Client: How does a small protein grip a surface where aromatic rings, which are best shielded from water, lie among acidic groups that are costly to bury?

Consultant: That is the problem posed by this site on an F5/8 type C domain-containing protein from an unclassified Cetobacterium. Every structure and outcome we discuss is computed, with nothing measured.

Client: The target, possibly one domain of the protein, is: MKKLLLGLMLFYCAAYAKNEDVINMSASIESSLDISVSTNSIDFGNLRGQSGDLKKPFTVTLEDLQATDATRAKIILPTDTFLENNVKSSGKKTKIEVFVSTDGTGWHQSLKNQISFKNGRAEVPFFAFIPQETLRQINLNEYATGSYSGSFTIRTEYDK

The starting design, a 75-residue minibinder, is: MPKLSPEDEASFQEVKAAFKKHGVPLSEMKDPESFREGLAKAFPDDEEFRYSLRFRLMSAPGRLDNFLERLRAAE

This is the structural model for those sequences.
């Protein structure tokens, strides 16, 4: 039965007459806009005993050799970026939010818009932060001890 | 009730109104995570406002705690 059913399916497919057929087409247009970062790793070090905002600089570079004086780009960072500790912790926090800003003081700068190019290149400074309130809570033992790690992705696209 | 800066007072009135409109229980605003989730529900299309407000309130000791206490007290 199984071999007969399989044979019938193959026969059915082979006997199917066509008076039309399909031509598949595909194409792509590569973006000339490229992104790179000054570092692929940020180490905040030991967080205990620190006060004030903890800031780590990095630079994002955009390149577009086809850019004109009218070309504009933006840099997009995800919200909700965390360093996480996967240990089991009764009653202690295990996630540390990291904030990103262009000037080390505020937001809006982490969504850098209307970036223009000079000689096909733009360099945008950023800071990654752990806020002082978080550091205060760490110093009060509200967070689990151990290793914290995480990542975030930086994207770019043309801006209107 | 905690006194807020003029900037935080303005944001408080906006957040309170939006939370009530979108059914976010003010009494549940106890920590950064509950606040982040409440903001996401009340301001689904305004990531910039949500992120900027949270960053500002975390910039000084107790600033977020005071803001959340004001929200809970307004229930």
């Amino acid at each position: 039965m199984k071999k007969l059913l399989l044979g019938l399916m193959l026969f059915y497919c082979a006997a199917y007459a066509k008076n039309e057929d399909v031509i598949n087409m595909s194409a792509s247009i590569e973006s000339s806009l490229d992104i790179s970062v000054s570092t692929n790793s940020i180490d905040f070090g030991n967080l205990r005993g620190q006060s004030g905002d903890l800031k780590k600089p990095f630079t994002v570079t955009l390149e577009d050799l086809q850019a004109t004086d009218a070309t504009r780009a933006k840099i997009i960072l995800p919200t909700d970026t965390f360093l996480e500790n996967n240990v089991k912790s009764s009653g202690k926090k295990t996630k540390i939010e990291v904030f990103v800003s262009t000037d080390g003081t505020g937001w809006h700068q982490s969504l850098k818009n209307q970036i223009s190019f000079k000689n096909g290149r733009a360099e945008v400074p950023f800071f990654a932060f752990i806020p002082q309130e978080t550091l205060r809570q760490i110093n009060l033992n509200e967070y689990a001890t151990g290793s914290y790690s995480g990542s975030f992705t930086i994207r770019t696209e043309y801006d209107k | 009730m905690p006194k807020l800066s003029p900037e935080d007072e303005a944001s408080f009135q906006e957040v309170k109104a939006a939370f009530k409109k979108h059914g976010v229980p003010l009494s549940e605003m106890k920590d950064p995570e509950s606040f982040r989730e409440g903001l996401a529900k009340a301001f689904p299309d305004d990531e910039e406002f949500r992120y900027s407000l949270r960053f500002r309130l975390m910039s000084a000791p107790g600033r977020l705690d005071n803001f959340l206490e004001r929200l809970r007290a307004a229930e």

Each mutant is compared with the reference, the best design so far. The first changes the binder's tyrosine 51 to arginine and alanine 60 to histidine. Tyr51 lies against the target's Thr79, Phe99 and Trp107 and hydrogen-bonds to the Val100 backbone; Ala60 grazes Gln132 and Glu133. Is binding impaired?

Consultant: Yes, it is predicted to be impaired, and no reliable binding arrangement emerges. A charged chain may be a poor substitute for a ring among aromatics, but either change could be responsible.

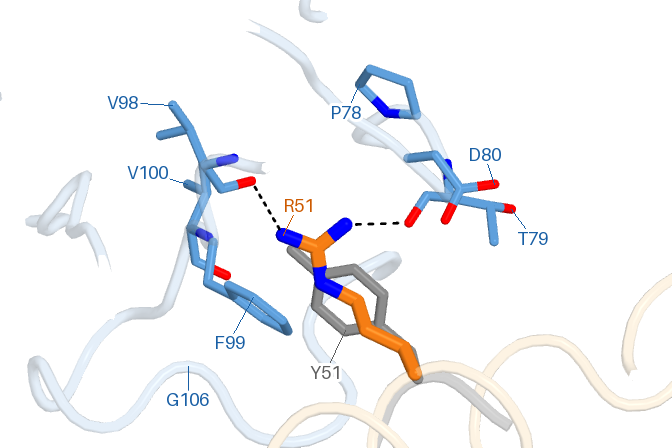
Tyrosine 51 to arginine near the target's Thr79, Phe99 and Val100, with the old side chain gray, the new one orange and target residues blue. In every panel, a dashed line is a polar contact in that particular model; the text goes by what most predictions agree on, which may be fewer bonds.

Client: Binder Arg70, on helix 4, has no consistent contact with the target. Is arginine 70 to histidine bad news for binding?

Consultant: Neither good nor bad, by prediction. Histidine also stays clear of the target, so the interface probably has little to notice.

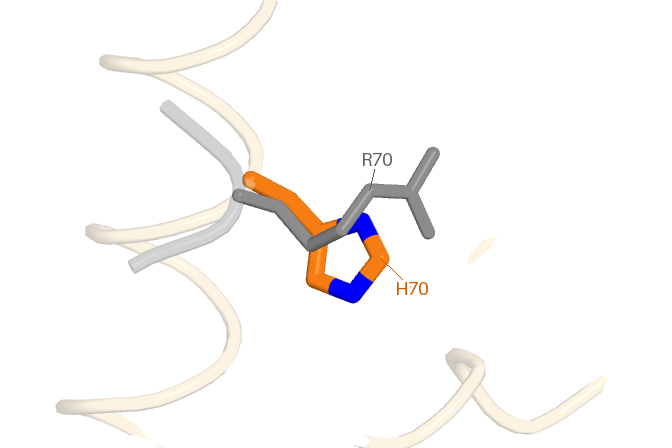
Arginine 70 to histidine, with no target residue close enough to draw.

Client: On the binder's helix 3, Glu48 touches and hydrogen-bonds to the target's His108, while Arg54 forms salt bridges with Asp80 and Glu97. What do glutamate 48 to aspartate and arginine 54 to tyrosine together do to the strength of the complex?

Consultant: They weaken it in the model, leaving its geometry uncertain. Tyrosine cannot offset two acids as arginine does, though this pair alone cannot assign the blame.

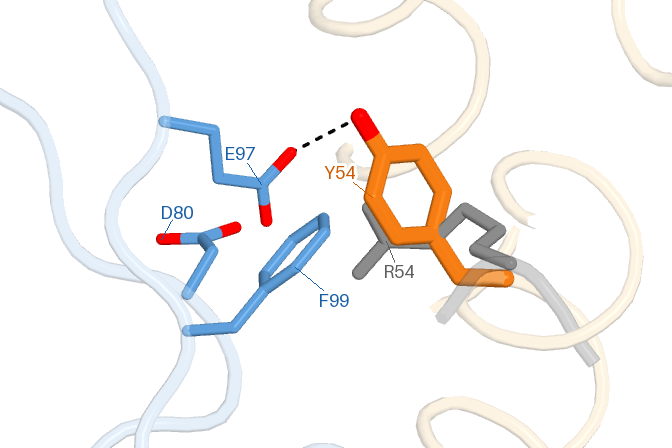
Arginine 54 to tyrosine beside the target's Asp80, Glu97 and Phe99.

Client: Then take glutamate 48 to aspartate alone, shortening the binder residue that reaches the target's His108. State whether it is favourable or unfavourable.

Consultant: Neither; the prediction looks neutral. Asp48 only brushes the target's Trp107 and Gln109, so the His108 bond seems dispensable. That points to position 54 as the previous mutant's trouble.

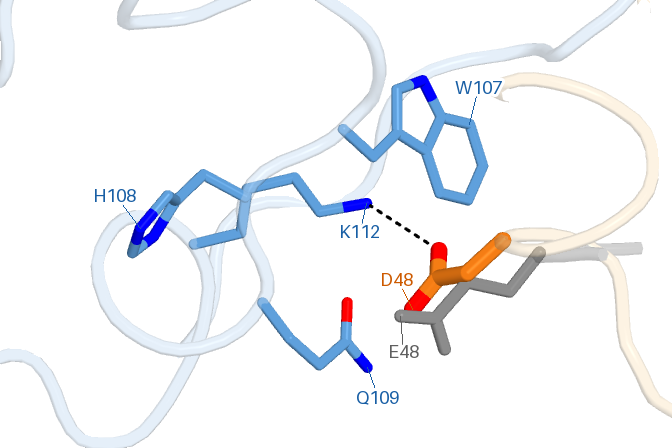
Glutamate 48 to aspartate near the target's Trp107, His108 and Gln109.

Client: From helix 2, binder Arg36 makes a salt bridge with the target's Asp80 and rests on Phe82. Does arginine 36 to asparagine favour binding or disfavour it?

Consultant: It disfavours computed binding, and the binder finds no convincing placement. Asparagine is short and neutral, so it presumably lacks both the reach and the charge to pair with Asp80.

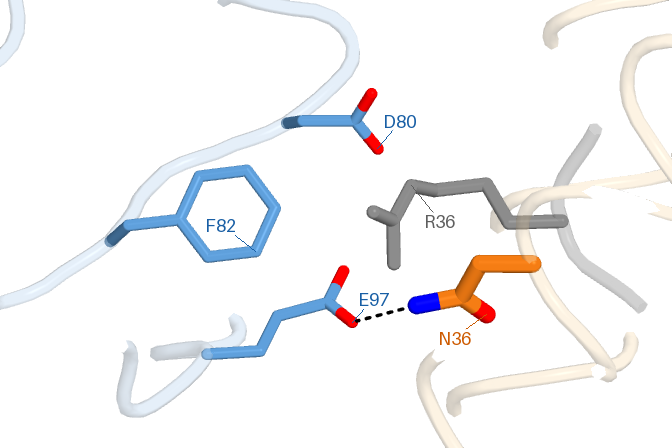
Arginine 36 to asparagine near the target's Asp80, Phe82 and Glu97.

Client: Binder Glu28 sits in a loop, without any lasting target contact. Is binding impaired by glutamate 28 to lysine?

Consultant: No, it is expected to be preserved. Lys28 finds no partner either, and binder Glu48 stops packing against the target's His108 at no evident cost. Positive charge away from the interface seems to add little.

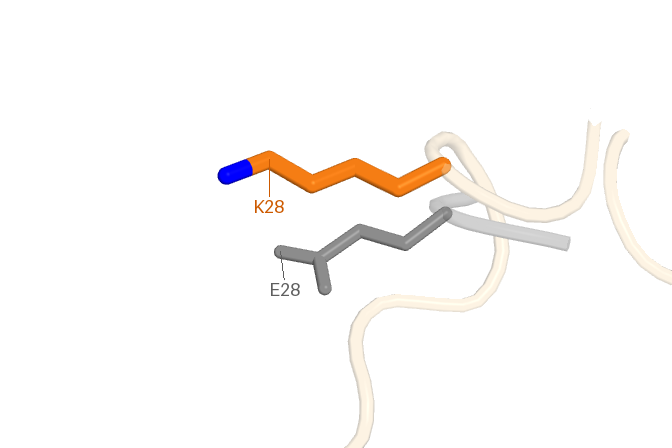
Glutamate 28 to lysine, with no target residue near enough to show.

Client: Binder Phe55, on helix 3, nestles against the target's Phe99, Thr105, Gly106 and Phe129. Is phenylalanine 55 to tyrosine bad news?

Consultant: Neither good nor bad in the prediction, but with doubt, because the mutant's placement is unreliable. Keeping the ring may be enough, although I cannot say where the added hydroxyl goes.

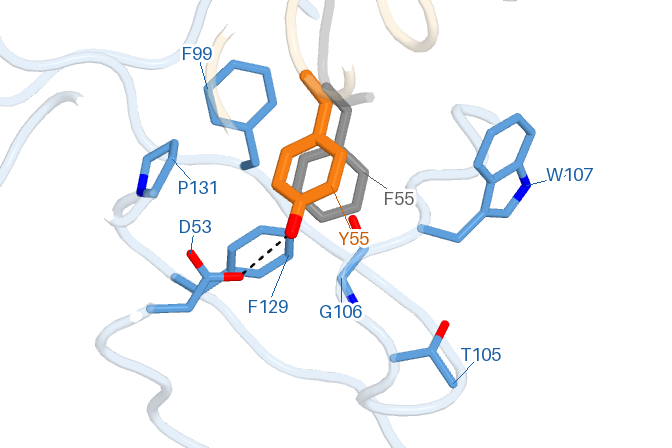
Phenylalanine 55 to tyrosine among the target's Phe99, Thr105, Gly106 and Phe129.

Client: Back to binder Arg54, which bridges the target's Asp80 and Glu97. What does arginine 54 to glutamate do to the strength of the complex?

Consultant: It is predicted to weaken it, with no dependable structure. A third acid would probably repel the other two. Both replacements here remove the positive charge, which suggests that the charge matters.

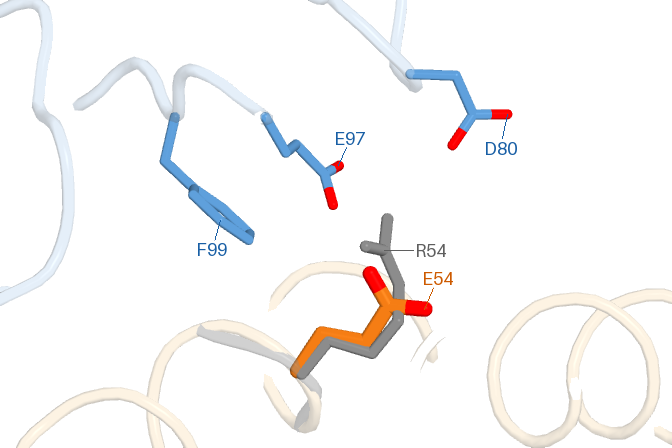
Arginine 54 to glutamate, overlaid on the reference pose, beside the target's Asp80, Glu97 and Phe99.

Client: Next are arginine 36 to lysine and glutamate 69 to alanine. Binder Arg36 contacts the target's Asp80 and Phe82, while Glu69, on helix 4, makes no steady contact. Favourable or unfavourable?

Consultant: Favourable, as modelled, and this mutant becomes the reference, with both changes carried forward. Lys36 keeps the Asp80 salt bridge without the Phe82 packing, and Ala69 stays off the target. A long, positive side chain seems sufficient at 36, but the contacts do not explain the gain, and neither change can take sole credit.

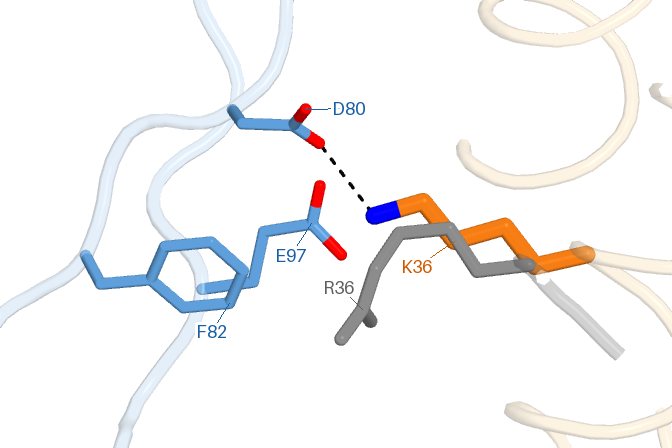
Arginine 36 to lysine near the target's Asp80, Phe82 and Glu97.

Client: Binder Phe55 covers the target's patch around Phe99 and Phe129, and Ala60 skims Gln132 and Glu133. Do phenylalanine 55 to lysine and alanine 60 to serine favour binding or disfavour it?

Consultant: They strongly disfavour it in the prediction, and no credible complex results. Burying a charge against aromatic rings is the likelier cause, though the serine's share is unknown.

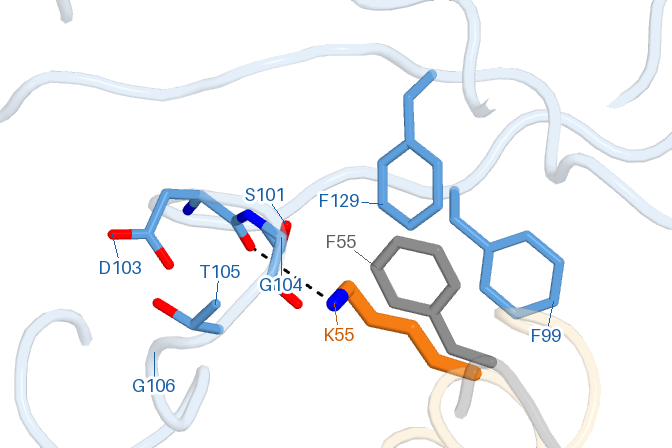
Phenylalanine 55 to lysine near the target's Phe99, Thr105, Gly106 and Phe129.

Client: In this reference, binder Glu47 touches and hydrogen-bonds to the target's Thr79, while Glu48 lies on Trp107 and bonds to His108. Is binding impaired by glutamate 47 to tyrosine with glutamate 48 to serine?

Consultant: Yes, predicted binding is impaired. Tyr47 still touches Thr79, now bonding to its backbone, while Ser48 hardly reaches His108 and Gln109. Binder Tyr51 loses Thr79, Met58 trades packing on Glu133 for Phe99, and Asp65 gains a salt bridge with the target's Arg136. Helix 3 may sit less well, but the two changes cannot be separated.

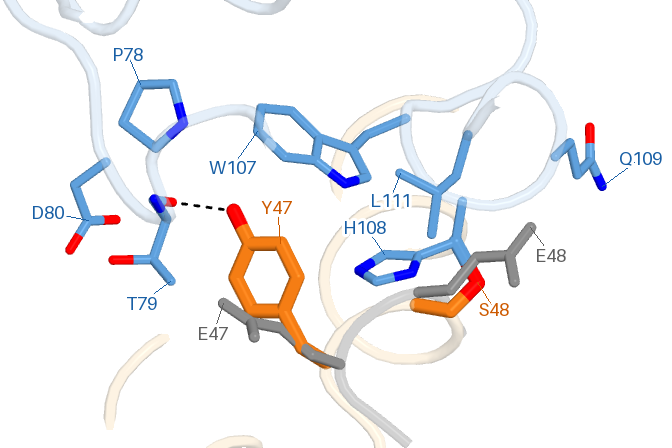
Glutamate 47 to tyrosine and glutamate 48 to serine near the target's Thr79, Trp107, His108 and Gln109.

Client: Binder Met58, on helix 3, leans on the target's Pro131 and Glu133 and shares a backbone-to-backbone hydrogen bond with Glu133. Is methionine 58 to leucine bad news?

Consultant: No, the computed effect is neither good nor bad. Leu58 keeps those contacts and adds the target's Phe99. One medium-sized nonpolar side chain apparently serves as well as the other, and the reference keeps methionine.

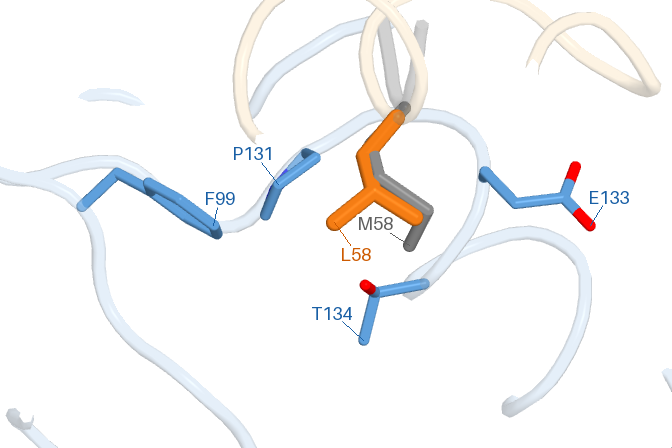
Methionine 58 to leucine beside the target's Phe99, Pro131 and Glu133.

Client: Binder Lys36 pairs with the target's Asp80. What does lysine 36 to asparagine do to the strength of the complex?

Consultant: It weakens the modelled complex greatly, and the placement becomes uncertain. Asparagine now falls short of both arginine and lysine, which supports the salt bridge as the feature that counts.

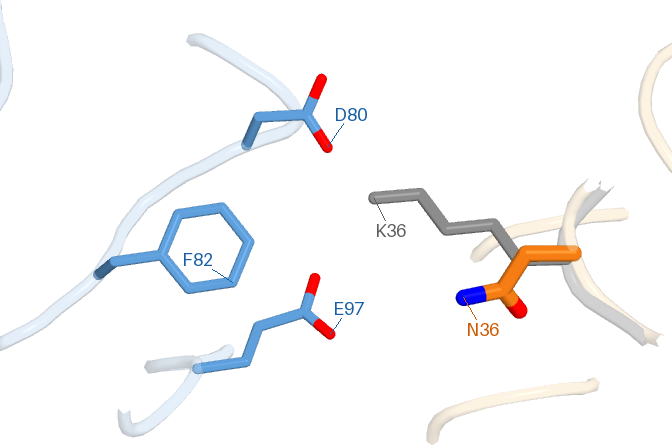
Lysine 36 to asparagine, overlaid on the reference pose, near the target's Asp80, Phe82 and Glu97.

Client: Consider binder Met58 again, lying on the target's Pro131 and Glu133. State whether methionine 58 to arginine is favourable or unfavourable.

Consultant: Very unfavourable by prediction, with no trustworthy arrangement. Despite nearby acids, this spot probably needs nonpolar packing, which leucine supplies and a long, charged side chain disturbs.

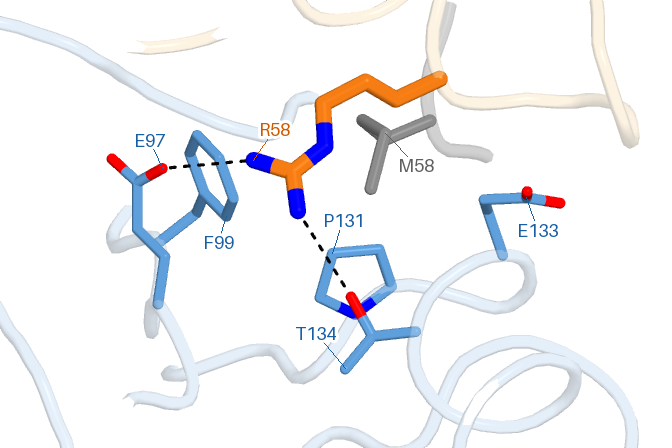
Methionine 58 to arginine near the target's Glu97, Phe99, Pro131 and Glu133.

Client: Now phenylalanine 55 to methionine with methionine 58 to glutamine. These binder residues cover the target's Phe99, Thr105, Gly106 and Phe129, and Pro131 and Glu133, respectively. Is binding favoured or disfavoured?

Consultant: Disfavoured, the model says. Met55 loses Thr105 but adds Ser101, Trp107 and His108. Gln58 keeps Pro131 and the backbone bond but no longer packs against Glu133. Binder Tyr51 also gains the target's Ser110, and Ser52 bonds to the His108 backbone. Wider contact may not make up for a lost ring at 55, added polarity at 58, or both.

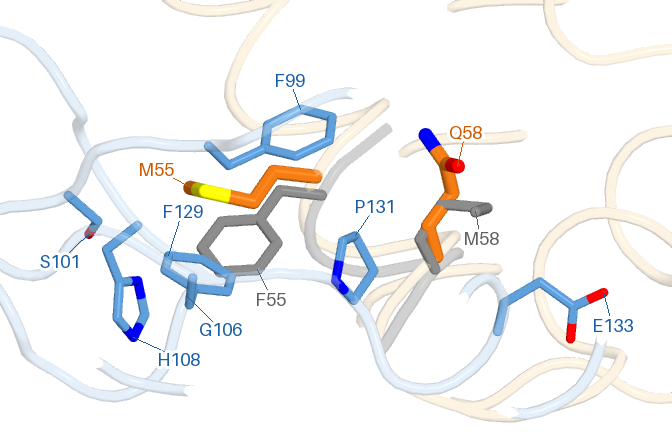
Phenylalanine 55 to methionine and methionine 58 to glutamine near the target's Phe99, Phe129, Pro131 and Glu133.

Client: Binder Phe55 lies on that same aromatic patch, and Ser59 only just meets the target's Pro131 and Gln132. Is binding impaired by phenylalanine 55 to alanine with serine 59 to glycine?

Consultant: Yes, it is expected to be impaired. Ala55 retains only Phe99, and Gly59 grazes Asp53, Pro131 and Gln132. A new salt bridge from binder Asp65 to the target's Arg136 does not compensate. Lost packing is a plausible cause, though glycine may also loosen the helix.

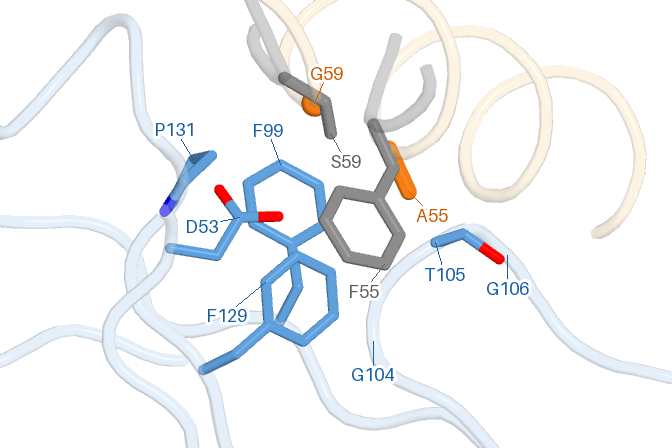
Phenylalanine 55 to alanine and serine 59 to glycine near the target's Asp53, Phe99, Phe129 and Pro131.

Client: Binder Tyr51 fits against the target's Thr79, Phe99 and Trp107 and bonds to the Val100 backbone. Is tyrosine 51 to tryptophan bad news?

Consultant: Yes, very bad news for predicted binding, with no secure placement. Tryptophan is bulkier and lacks the hydroxyl. Together with the arginine mutant, this suggests that the site wants tyrosine's particular shape and hydrogen bonding.

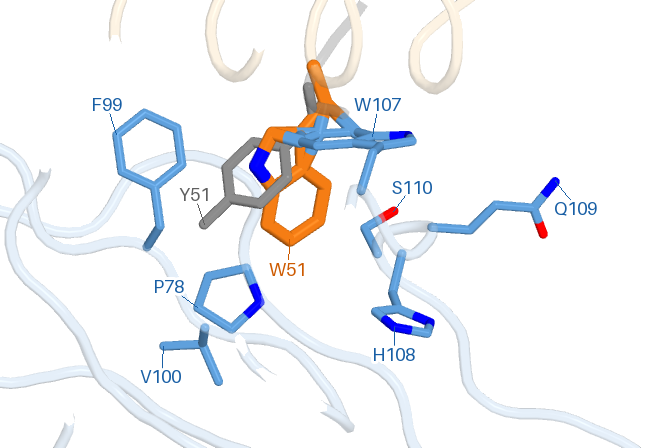
Tyrosine 51 to tryptophan near the target's Phe99, Val100 and Trp107.

Client: In the loop after helix 3, binder Gly62 hydrogen-bonds through its backbone to the target's Glu133. What does glycine 62 to phenylalanine do to the strength of the complex?

Consultant: It strengthens the computed complex, so this mutant becomes the reference. Phe62 keeps the bond and lies against the target's Arg136. An aromatic face suits arginine's flat, charged group, which may explain the gain.

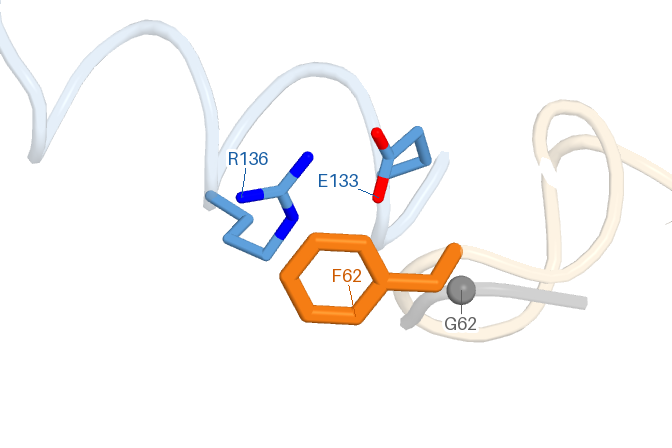
Glycine 62 to phenylalanine beside the target's Glu133 and Arg136.

Client: Binder Arg56, on helix 3, rests on the target's Trp107. State whether arginine 56 to valine is favourable or unfavourable.

Consultant: Favourable in the prediction, and it is carried forward. Val56 still touches Trp107, and binder Phe49 and Leu53 now join it. The compact side chain probably lets a nonpolar cluster close around the tryptophan.

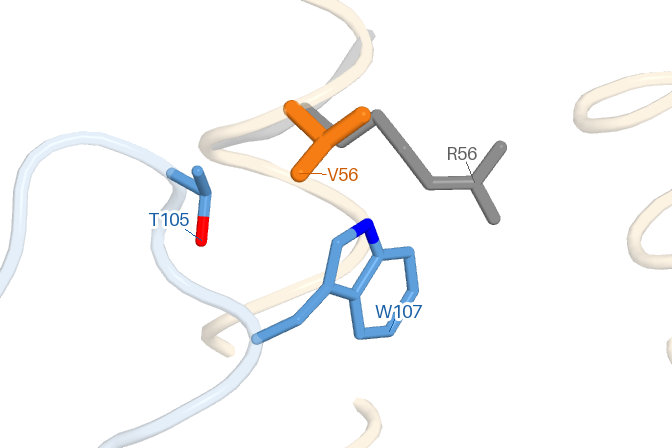
Arginine 56 to valine near the target's Thr105 and Trp107.

Client: Which design is best overall?

Consultant: That last mutant, combining arginine 36 to lysine, arginine 56 to valine, glycine 62 to phenylalanine and glutamate 69 to alanine. It is predicted to bind far better than the starting design, with a confidently modelled interface.

Its sequence is: MPKLSPEDEASFQEVKAAFKKHGVPLSEMKDPESFKEGLAKAFPDDEEFRYSLRFVLMSAPFRLDNFLARLRAAE

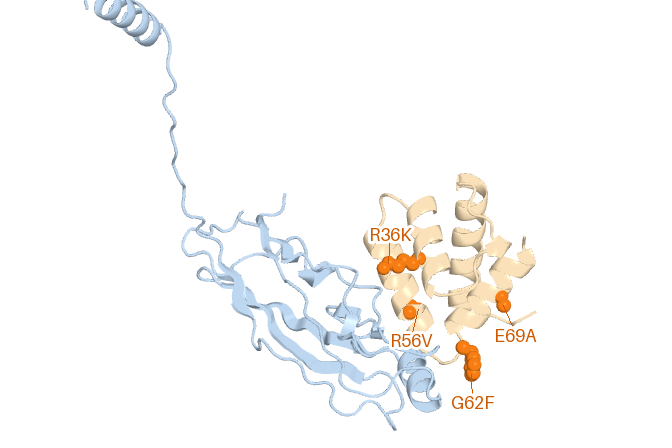
The final complex, with the target pale blue, the binder pale orange and side chains that differ from the start as orange spheres.

Client: What does this target want from a binder?

Consultant: The predictions favour an interface carried by helix 3, with tyrosine at 51 against the target's Thr79, Phe99 and Val100 backbone, an aromatic ring at 55 over Phe99 and Phe129, and methionine or leucine at 58 against Pro131. They favour long, positive side chains at 36 and 54 for the target's Asp80 and Glu97, valine at 56 with its nonpolar neighbours around Trp107, and phenylalanine at 62 against Arg136. Binder positions 28 and 70 tolerate the changes tried, and 48 accepts a shorter acid.

They argue against removing the positive charge at 36 or 54, enlarging the ring at 51, or putting arginine at 58. Mutants that lose the ring at 51 or 55 also fare worse, though always alongside a second change.